Scientist: The target is a predicted enzyme related to lactoylglutathione lyase, from Pseudomonadota: MSQHEKLNYVEFGSTDLSATKAFFKAVFGWTFTDYGDQYTAFENQGLDGGFYQSDKVNTVENGGALLVLYSDSLAMTYDKVVNNGGTIVQDTFEFPGGYRFHFTEPSGNEFAVWSKTNS

The starting antibody Fv is: VH: QVQLVQSGAEVKKPGASVKVSCKASGYSTLIFYYNWMRQAPGQGLEWMGWINDDDGSTTYADKFQGRVTFTLDTSISTAYMELSRLRSDDTAVYYCARSRAQSHFLPGIFGIWGQGTLVTVSS VL: DVVMTQSPLSLPVTLGQPASISCRSSQSLLDSNGNTYLHWYLQKPGQSPQLLIYLASNRFSGVPDRFSGSGSGTDFTLKISRVEAEDVGVYYCMQSVQEPPTFGQGTKLEIK

Computed backbone of the complex, before any changes:
């Protein structure tokens, strides 16, 4: 059930939907519902959302929102990102409360992962 | 893939009511409109309205306003359409179909349809 | 309500030949976001409708590439490059630019 005036859904462009889906499936276990080859939806990943075919993608440099995933093991998630076609754009750094890195998935959308520990 | 399974064929007399069910397989956190269409024998498709599975809000086509009611039982993933004061020209196959509510990149398209429910109204 | 008018209403076609179906709307189907809310369905004999094309030109999942949609504004076309036996049925255009969504009258495609 939607909650009044709360975040409810997120959509991103992707230059290569197949590559984006494969990445999120391999790294984070996401599943997708396709609407032809121009749109795919994911659900229950903290928000529901979708990727649509586009030449434009979401990055911090371009003023886009940074979506941050949590991991119990930052090092393991880091390795999965790198080994599945992701690109590290800000290497692991410490902040009050934990550790974080930024990456772009194969289509170029920027995300981050944080953890309480650097292991 | 999600399937929509509708209740079986019905035979009714004029003046009666009919209630058709549409059950979705599987669970989803995505929000859908359940749309209802009908098709009289040898005729085209006619939209009757929809129900939003998030809040139960409804829109009814003007032709059916006052005679049709849509409801949901979210515990069993089932939408219902009830048509009252039946007359012989309500004889048709009734379809449910799902569309997406949240995305503006997915139009109000009917990607998944139920198999249809024949309702025959005869004396 | 937006009125959707299809032509022809009956379309006999020889196997392997192209087919073309026209759909005209009583007002523009272009929304302010740049999308054109025109969709095509096929209802095969004895079956429920199935989505073929959405947003004028996008093929839905599993739809063969011999189907294509085109058009803008108020005039739209569905083309089948080489008709196959499984393409028999009634084709409907539908708009969803505003409520209520409305269908064309249908075009019955038959093999002659």
């Amino acid at each position: 059930m939607s909650q009044h005036e709360k975040l409810n859904y997120v959509e991103f462009g992707s230059t290569d939907l197949s590559a984006t889906k494969a990445f999120f499936k391999a790294v984070f276990g996401w599943t997708f519902t396709d609407y032809g080859d121009q749109y795919t939806a994911f659900e229950n990943q903290g928000l529901d959302g979708g990727f649509y075919q586009s030449d434009k993608v979401n990055t911090v440099e371009n003023g886009g929102a940074l979506l941050v995933l949590y991991s119990d093991s930052l090092a393991m998630t880091y390795d999965k990102v790198v080994n599945n076609g992701g690109t590290i754009v800000q290497d692991t750094f410490e902040f009050p409360g934990g550790y974080r890195f930024h990456f772009t998935e194969p289509s170029g959308n920027e995300f981050a992962v944080w953890s309480k520990t650097n292991s | 893939q999600v399937q929509l399974v509708q209740s079986g064929a019905e035979v009714k007399k004029p003046g009666a009511s009919v209630k058709v069910s549409c059950k979705a397989s599987g669970y989803s956190t995505l929000i859908f409109y359940y749309n209802w269409m009908r098709q009289a024998p040898g005729q085209g498709l006619e939209w009757m309205g929809w129900i939003n599975d998030d809040d139960g809000s409804t829109t009814y086509a003007d032709k059916f306003q006052g005679r049709v009611t849509f409801t949901l039982d979210t515990s069993i993933s089932t939408a219902y359409m009830e048509l009252s004061r039946l007359r012989s020209d309500d004889t048709a196959v009734y379809y449910c179909a799902r569309s997406r509510a949240q995305s503006h990149f997915l139009p109000g398209i009917f990607g998944i349809w139920g198999q249809g429910t024949l309702v025959t109204v005869s004396s | 309500d937006v009125v959707m008018t299809q032509s022809p209403l009956s379309l006999p076609v020889t196997l392997g030949q192209p087919a073309s179906i026209s759909c005209r709307s009583s007002q523009s189907l272009l929304d302010s976001n740049g999308n054109t809310y025109l969709h095509w369905y096929l209802q095969k004999p004895g079956q429920s409708p199935q989505l073929l094309i959405y947003l004028a030109s996008n093929r839905f999942s599993g739809v063969p590439d011999r189907f294509s949609g085109s058009g803008s504004g108020t005039d739209f076309t569905l083309k089948i490059s080489r008709v196959e036996a499984e393409d028999v049925g009634v084709y409907y255009c539908m708009q969803s630019v505003q409520e209520p969504p409305t269908f064309g009258q249908g075009t019955k495609l038959e093999i002659k």

Colleague: All the structures and binding outcomes here are predicted, not measured.

Scientist: The first round, numbering sequentially along each chain, pairs S103G in the heavy chain (HC) with N58H in the light chain (LC). The serine, in CDR-H3, touches target Y9 and hydrogen-bonds to E11 and Y39; the asparagine, in CDR-L2, touches target Q38. Could these mutations weaken the interaction?

Colleague: Unlikely; they are predicted to strengthen it, and become the baseline. Glycine gives up the serine's bonds, while histidine still meets target Q38. HC H104 gains a backbone bond to target E11 and contact with Y52, and HC F105 reaches target Q38, though HC T29 leaves target N44. The loop may settle differently, but neither mutation can take sole credit.

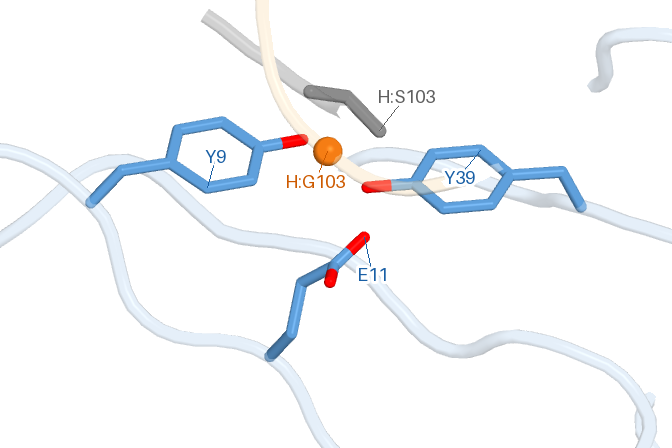
HC S103G beside target Y9, E11 and Y39, with the old side chain gray, the new one orange and target residues blue. Each close-up shows one of several predicted models, with close polar atoms joined by dashes; the text counts only contacts that most of the models share.

Scientist: HC G111, in CDR-H3, has no stable target contact. Is it true that HC G111F would leave binding unaffected?

Colleague: No, predicted binding rises, and this becomes the baseline. The new ring rests against target Y35, probably covering aromatic surface that glycine cannot reach.

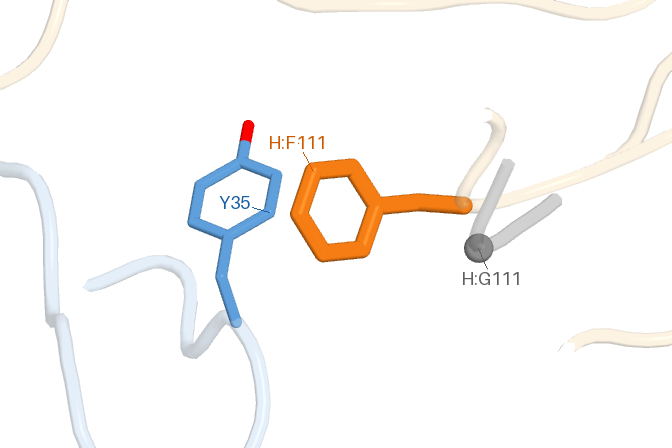
HC G111F beside target Y35.

Scientist: HC T29, in CDR-H1, hydrogen-bonds to target E43 and D48. HC H104 touches target Y39 and Y52, besides its backbone bond. Does HC T29S with HC H104R strengthen the hold?

Colleague: No, computed binding stays roughly where it is, so the baseline stands. Serine keeps the bonds and adds one to target N44; arginine keeps target E11 and Y52 but loses Y39. Preserving the hydroxyl and backbone bonds may be enough.

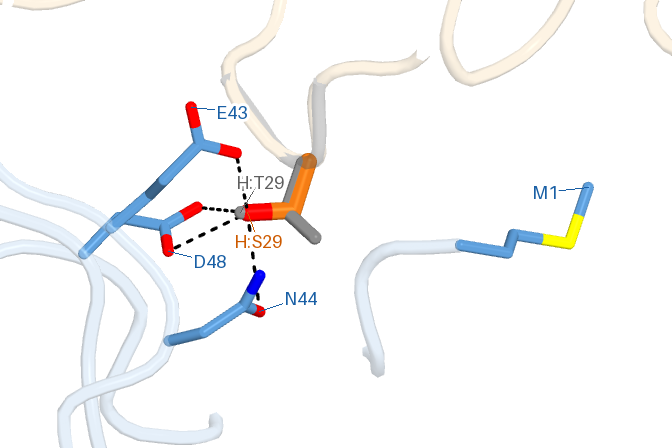
HC T29S with target M1, E43, N44 and D48.

Scientist: LC Y54, a framework residue, bonds to the backbone of target Y35 and Q38 and lies against G36 and Q38. HC F111 touches target Y35. Would you expect LC Y54L with HC F111M to loosen the hold?

Colleague: Yes, the modelled hold loosens. Methionine still meets target Y35, but leucine makes no lasting contact. Losing the tyrosine's hydroxyl and reach is a plausible cost, though either mutation could contribute.

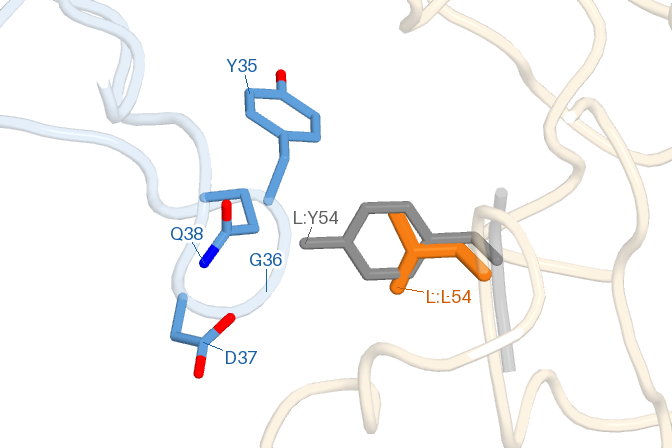
LC Y54L with target Y35, G36, D37 and Q38.

Scientist: HC S28 hydrogen-bonds to target E43, and HC F105 sits against target Q38 and Y39. Could HC S28T with HC F105E weaken the interaction?

Colleague: Yes, it is predicted to weaken greatly. Threonine keeps the bond, but glutamate only grazes target Q38. HC R100 also loses its bond to target Y9, and LC Y54 its packing against target Q38. I suspect the charge, placed where a hydrophobic ring fits, though it isn't tested alone.

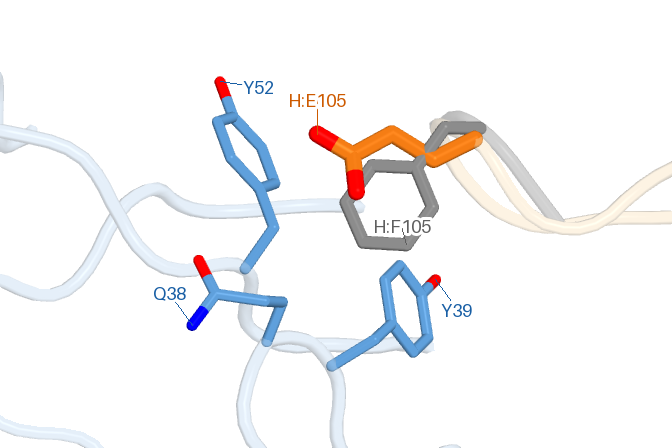
HC F105E with target Q38, Y39 and Y52.

Scientist: Is it true that HC F111M alone, replacing the ring against target Y35, would leave binding unaffected?

Colleague: No, predicted binding drops. Methionine still touches that tyrosine, so contact alone seems insufficient. A flat, rigid ring probably fits it better than a flexible chain.

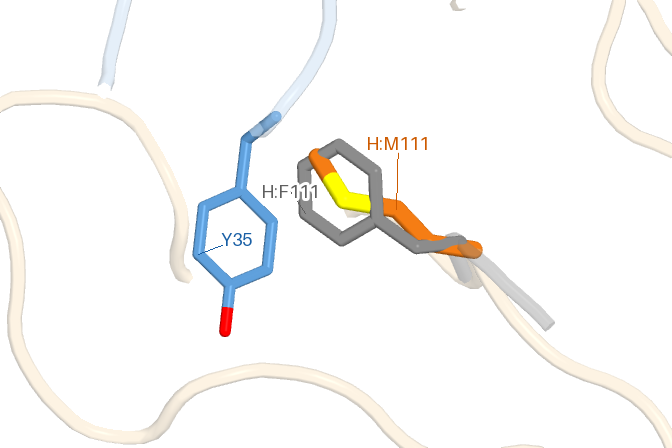
HC F111M beside target Y35.

Scientist: HC F32, in CDR-H1, just brushes target Y35, while LC Y54 bonds to the target's backbone. Does HC F32Y with LC Y54K strengthen the hold?

Colleague: No, computed binding gets far weaker. The antibody cannot be placed reliably, so there are no new contacts to interpret. Lysine may be unable to replace the tyrosine's bonds and packing, but HC F32Y could also matter.

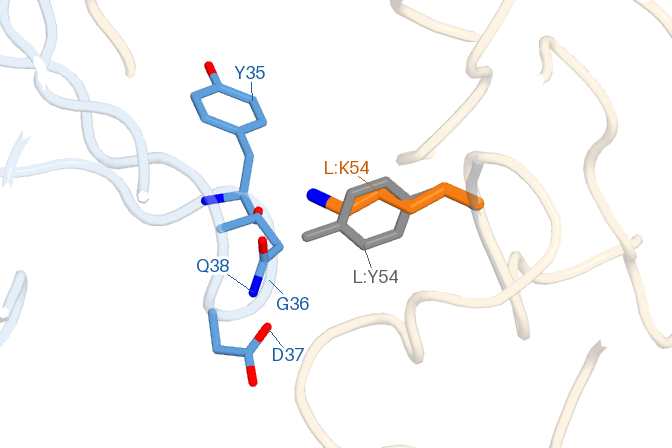
LC Y54K, overlaid on the baseline pose, with target Y35 through Q38.

Scientist: HC Q102 bonds to target N8 and touches Y9. LC F60, in CDR-L2, covers target Y35 and G36. Would you expect HC Q102W with LC F60V to loosen the hold?

Colleague: Yes, the predicted hold loosens sharply. Tryptophan keeps target Y9 but loses the N8 bond, and valine seems too short to maintain contact. Either loss could account for the drop.

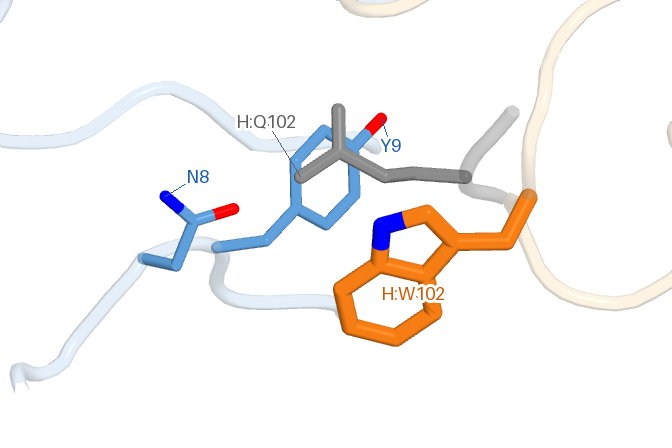
HC Q102W with target N8 and Y9.

Scientist: HC G103 only skims target Y9, E11 and Y39, and LC Y54 grips the backbone of target Y35 and Q38. Could HC G103L with LC Y54K weaken the interaction?

Colleague: Yes, it is expected to weaken severely, and again no dependable arrangement emerges. The recurrence casts suspicion on LC Y54K, although leucine might also crowd the loop.

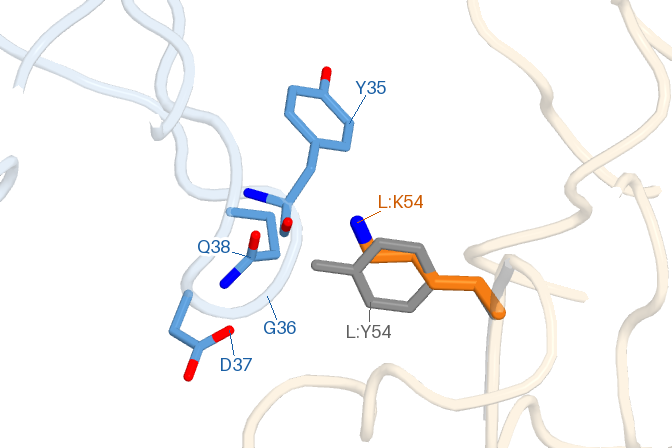
LC Y54K, superimposed on the baseline pose, beside target Y35 through Q38.

Scientist: HC R100, in CDR-H3, bonds to target Y9 and leans on Y35. HC H104 meets target E11, Y39 and Y52. Is it true that HC R100P with HC H104R would leave binding unaffected?

Colleague: Yes, predicted binding is essentially unaffected, and the baseline stays. Proline keeps target Y35 but loses the Y9 bond. The new arginine holds target E11 and Y52, loses Y39, and adds a bond to Y52 that may compensate.

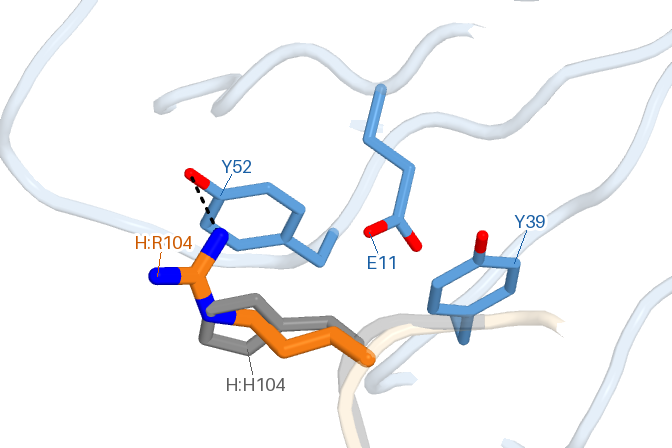
HC H104R with target E11, Y39 and Y52.

Scientist: HC G103 hardly touches the target, and HC F105 lies against target Q38 and Y39. Does HC G103S with HC F105I strengthen the hold?

Colleague: Yes, modelled binding strengthens, giving a new baseline. The restored serine bonds to target E11 and touches Y39, while isoleucine meets target Y39 and Y52. HC H104 adds a bond to target E11, LC H58 bonds to target Q38, and HC L30 reaches target A41. Both removing and restoring this serine occur in favorable pairs, so its value may depend on its neighbors, or the partner mutations may drive the gains.

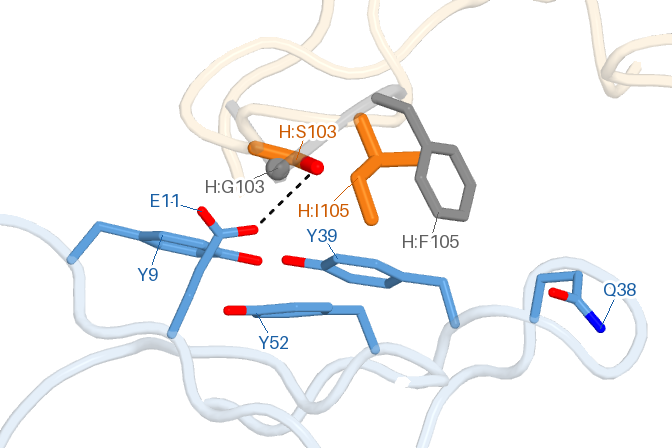
HC F105I and HC G103S with target Y9, E11, Q38, Y39 and Y52.

Scientist: LC Y54 now bonds to the backbone of target Y35, D37 and Q38. Would you expect LC Y54V to loosen the hold?

Colleague: Yes, it loosens in the prediction. Valine keeps no consistent contact, presumably because it is short and lacks a hydroxyl. This round isolates the tyrosine's contribution.

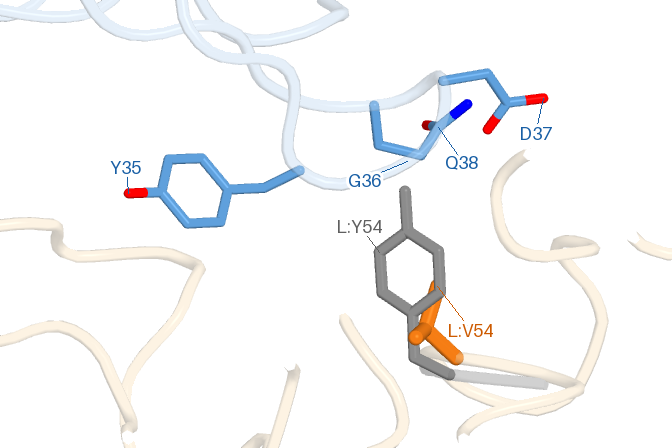
LC Y54V with target Y35 through Q38.

Scientist: HC R100 still bonds to target Y9 and touches Y35. Could HC R100F weaken the interaction?

Colleague: Yes, it is predicted to weaken it, even though phenylalanine touches target Y9, Y35, Y39 and A41. The hydrogen bond goes, but the earlier proline variant also loses it without a net cost, so the contacts don't fully explain this.

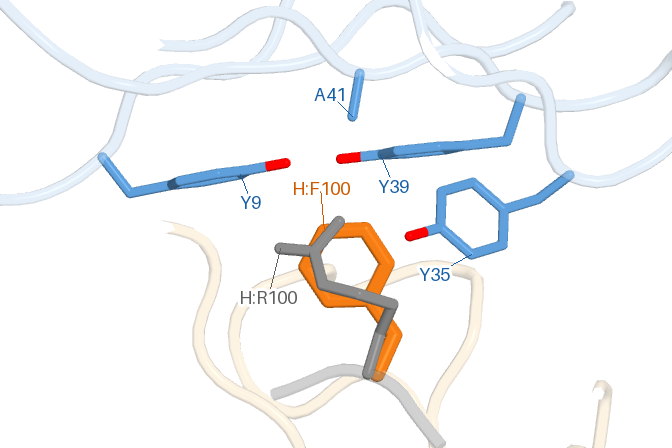
HC R100F with target Y9, Y35, Y39 and A41.

Scientist: HC D54, in CDR-H2, bonds to the backbone and side chain of target S2. HC I105 touches target Y39 and Y52. Does HC D54Q with HC I105M strengthen the hold?

Colleague: No, computed binding gets weaker. Glutamine still bonds to target S2 but misses its backbone; methionine keeps both tyrosines and adds target Q38. The lost bond or the greater flexibility of both side chains may be responsible.

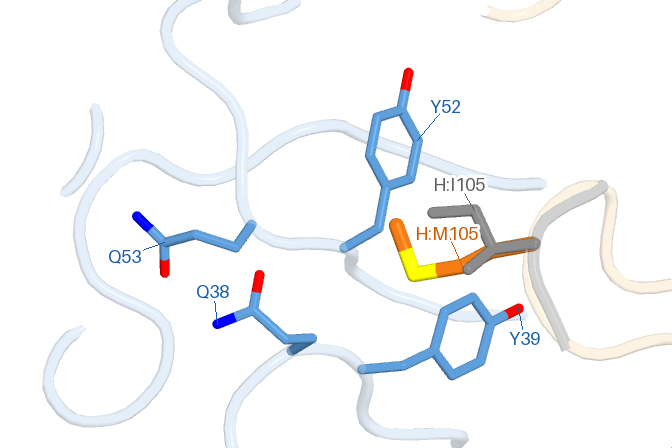
HC I105M with target Q38, Y39, Y52 and Q53.

Scientist: HC L30, in CDR-H1, rests on target A41, E43 and D48, while HC D54 bonds to target S2. Would you expect HC L30N with HC D54F to loosen the hold?

Colleague: Yes, the predicted hold is far looser. Asparagine trades leucine's packing for bonds to target D48, and phenylalanine touches target S2 without bonding. HC R100 gains packing against target Y9. The new contacts apparently cannot replace the old, though each mutation's share is unclear.

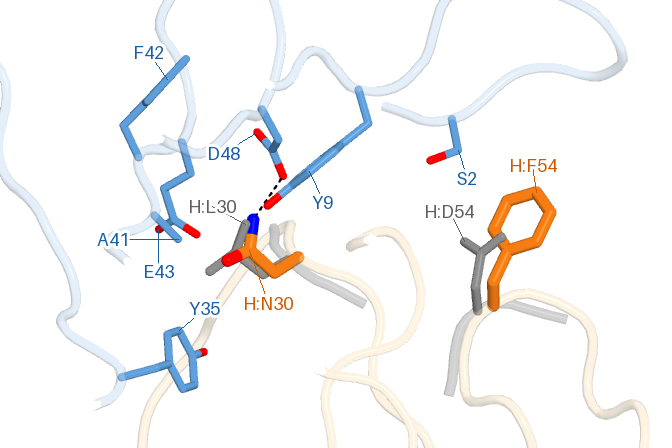
HC L30N and HC D54F with target residues including S2, A41, E43 and D48.

Scientist: Which design comes out best overall?

Colleague: The baseline from round eleven, carrying HC F105I, HC G111F and LC N58H. It is predicted to bind far better than the start, with a confidently modelled interface: VH: QVQLVQSGAEVKKPGASVKVSCKASGYSTLIFYYNWMRQAPGQGLEWMGWINDDDGSTTYADKFQGRVTFTLDTSISTAYMELSRLRSDDTAVYYCARSRAQSHILPGIFFIWGQGTLVTVSS VL: DVVMTQSPLSLPVTLGQPASISCRSSQSLLDSNGNTYLHWYLQKPGQSPQLLIYLASHRFSGVPDRFSGSGSGTDFTLKISRVEAEDVGVYYCMQSVQEPPTFGQGTKLEIK

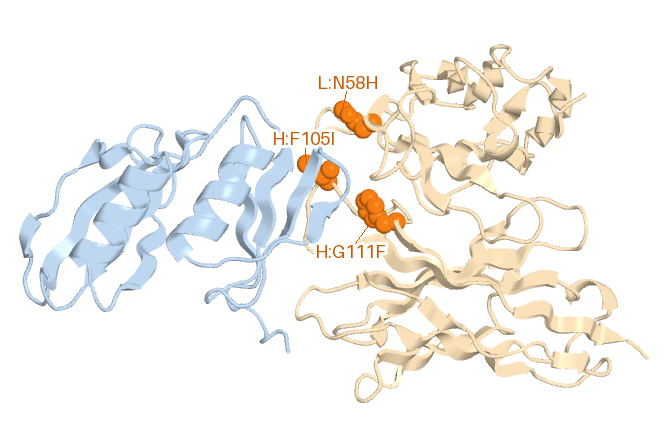
The final complex, with the target pale blue, the binder pale orange and side chains that differ from the start as orange spheres.

Scientist: What does this target want from a binder?

Colleague: The predictions favor aromatic rings around target Y35 through Q38. The clearest cases are HC F111 for packing and LC Y54 for backbone hydrogen bonds, with less direct support for LC F60. Against target Y39 and Y52 they favor a hydrophobic side chain such as HC I105, beside the unvaried HC L106.

They also favor polar partners: HC D54 for target S2, HC Q102 for target N8, HC R100 for target Y9, and HC S103 and HC H104 for target E11. Near target E43 and D48, they favor hydroxyls at HC 28 and 29 and leucine at HC 30. Most of these preferences rest on paired mutations, so they are less certain.

The predictions argue against aliphatic residues or lysine at LC 54, methionine at HC 111, phenylalanine at HC 100 and, probably, negative charge at HC 105. They favor matching each patch's chemistry over simply touching more residues.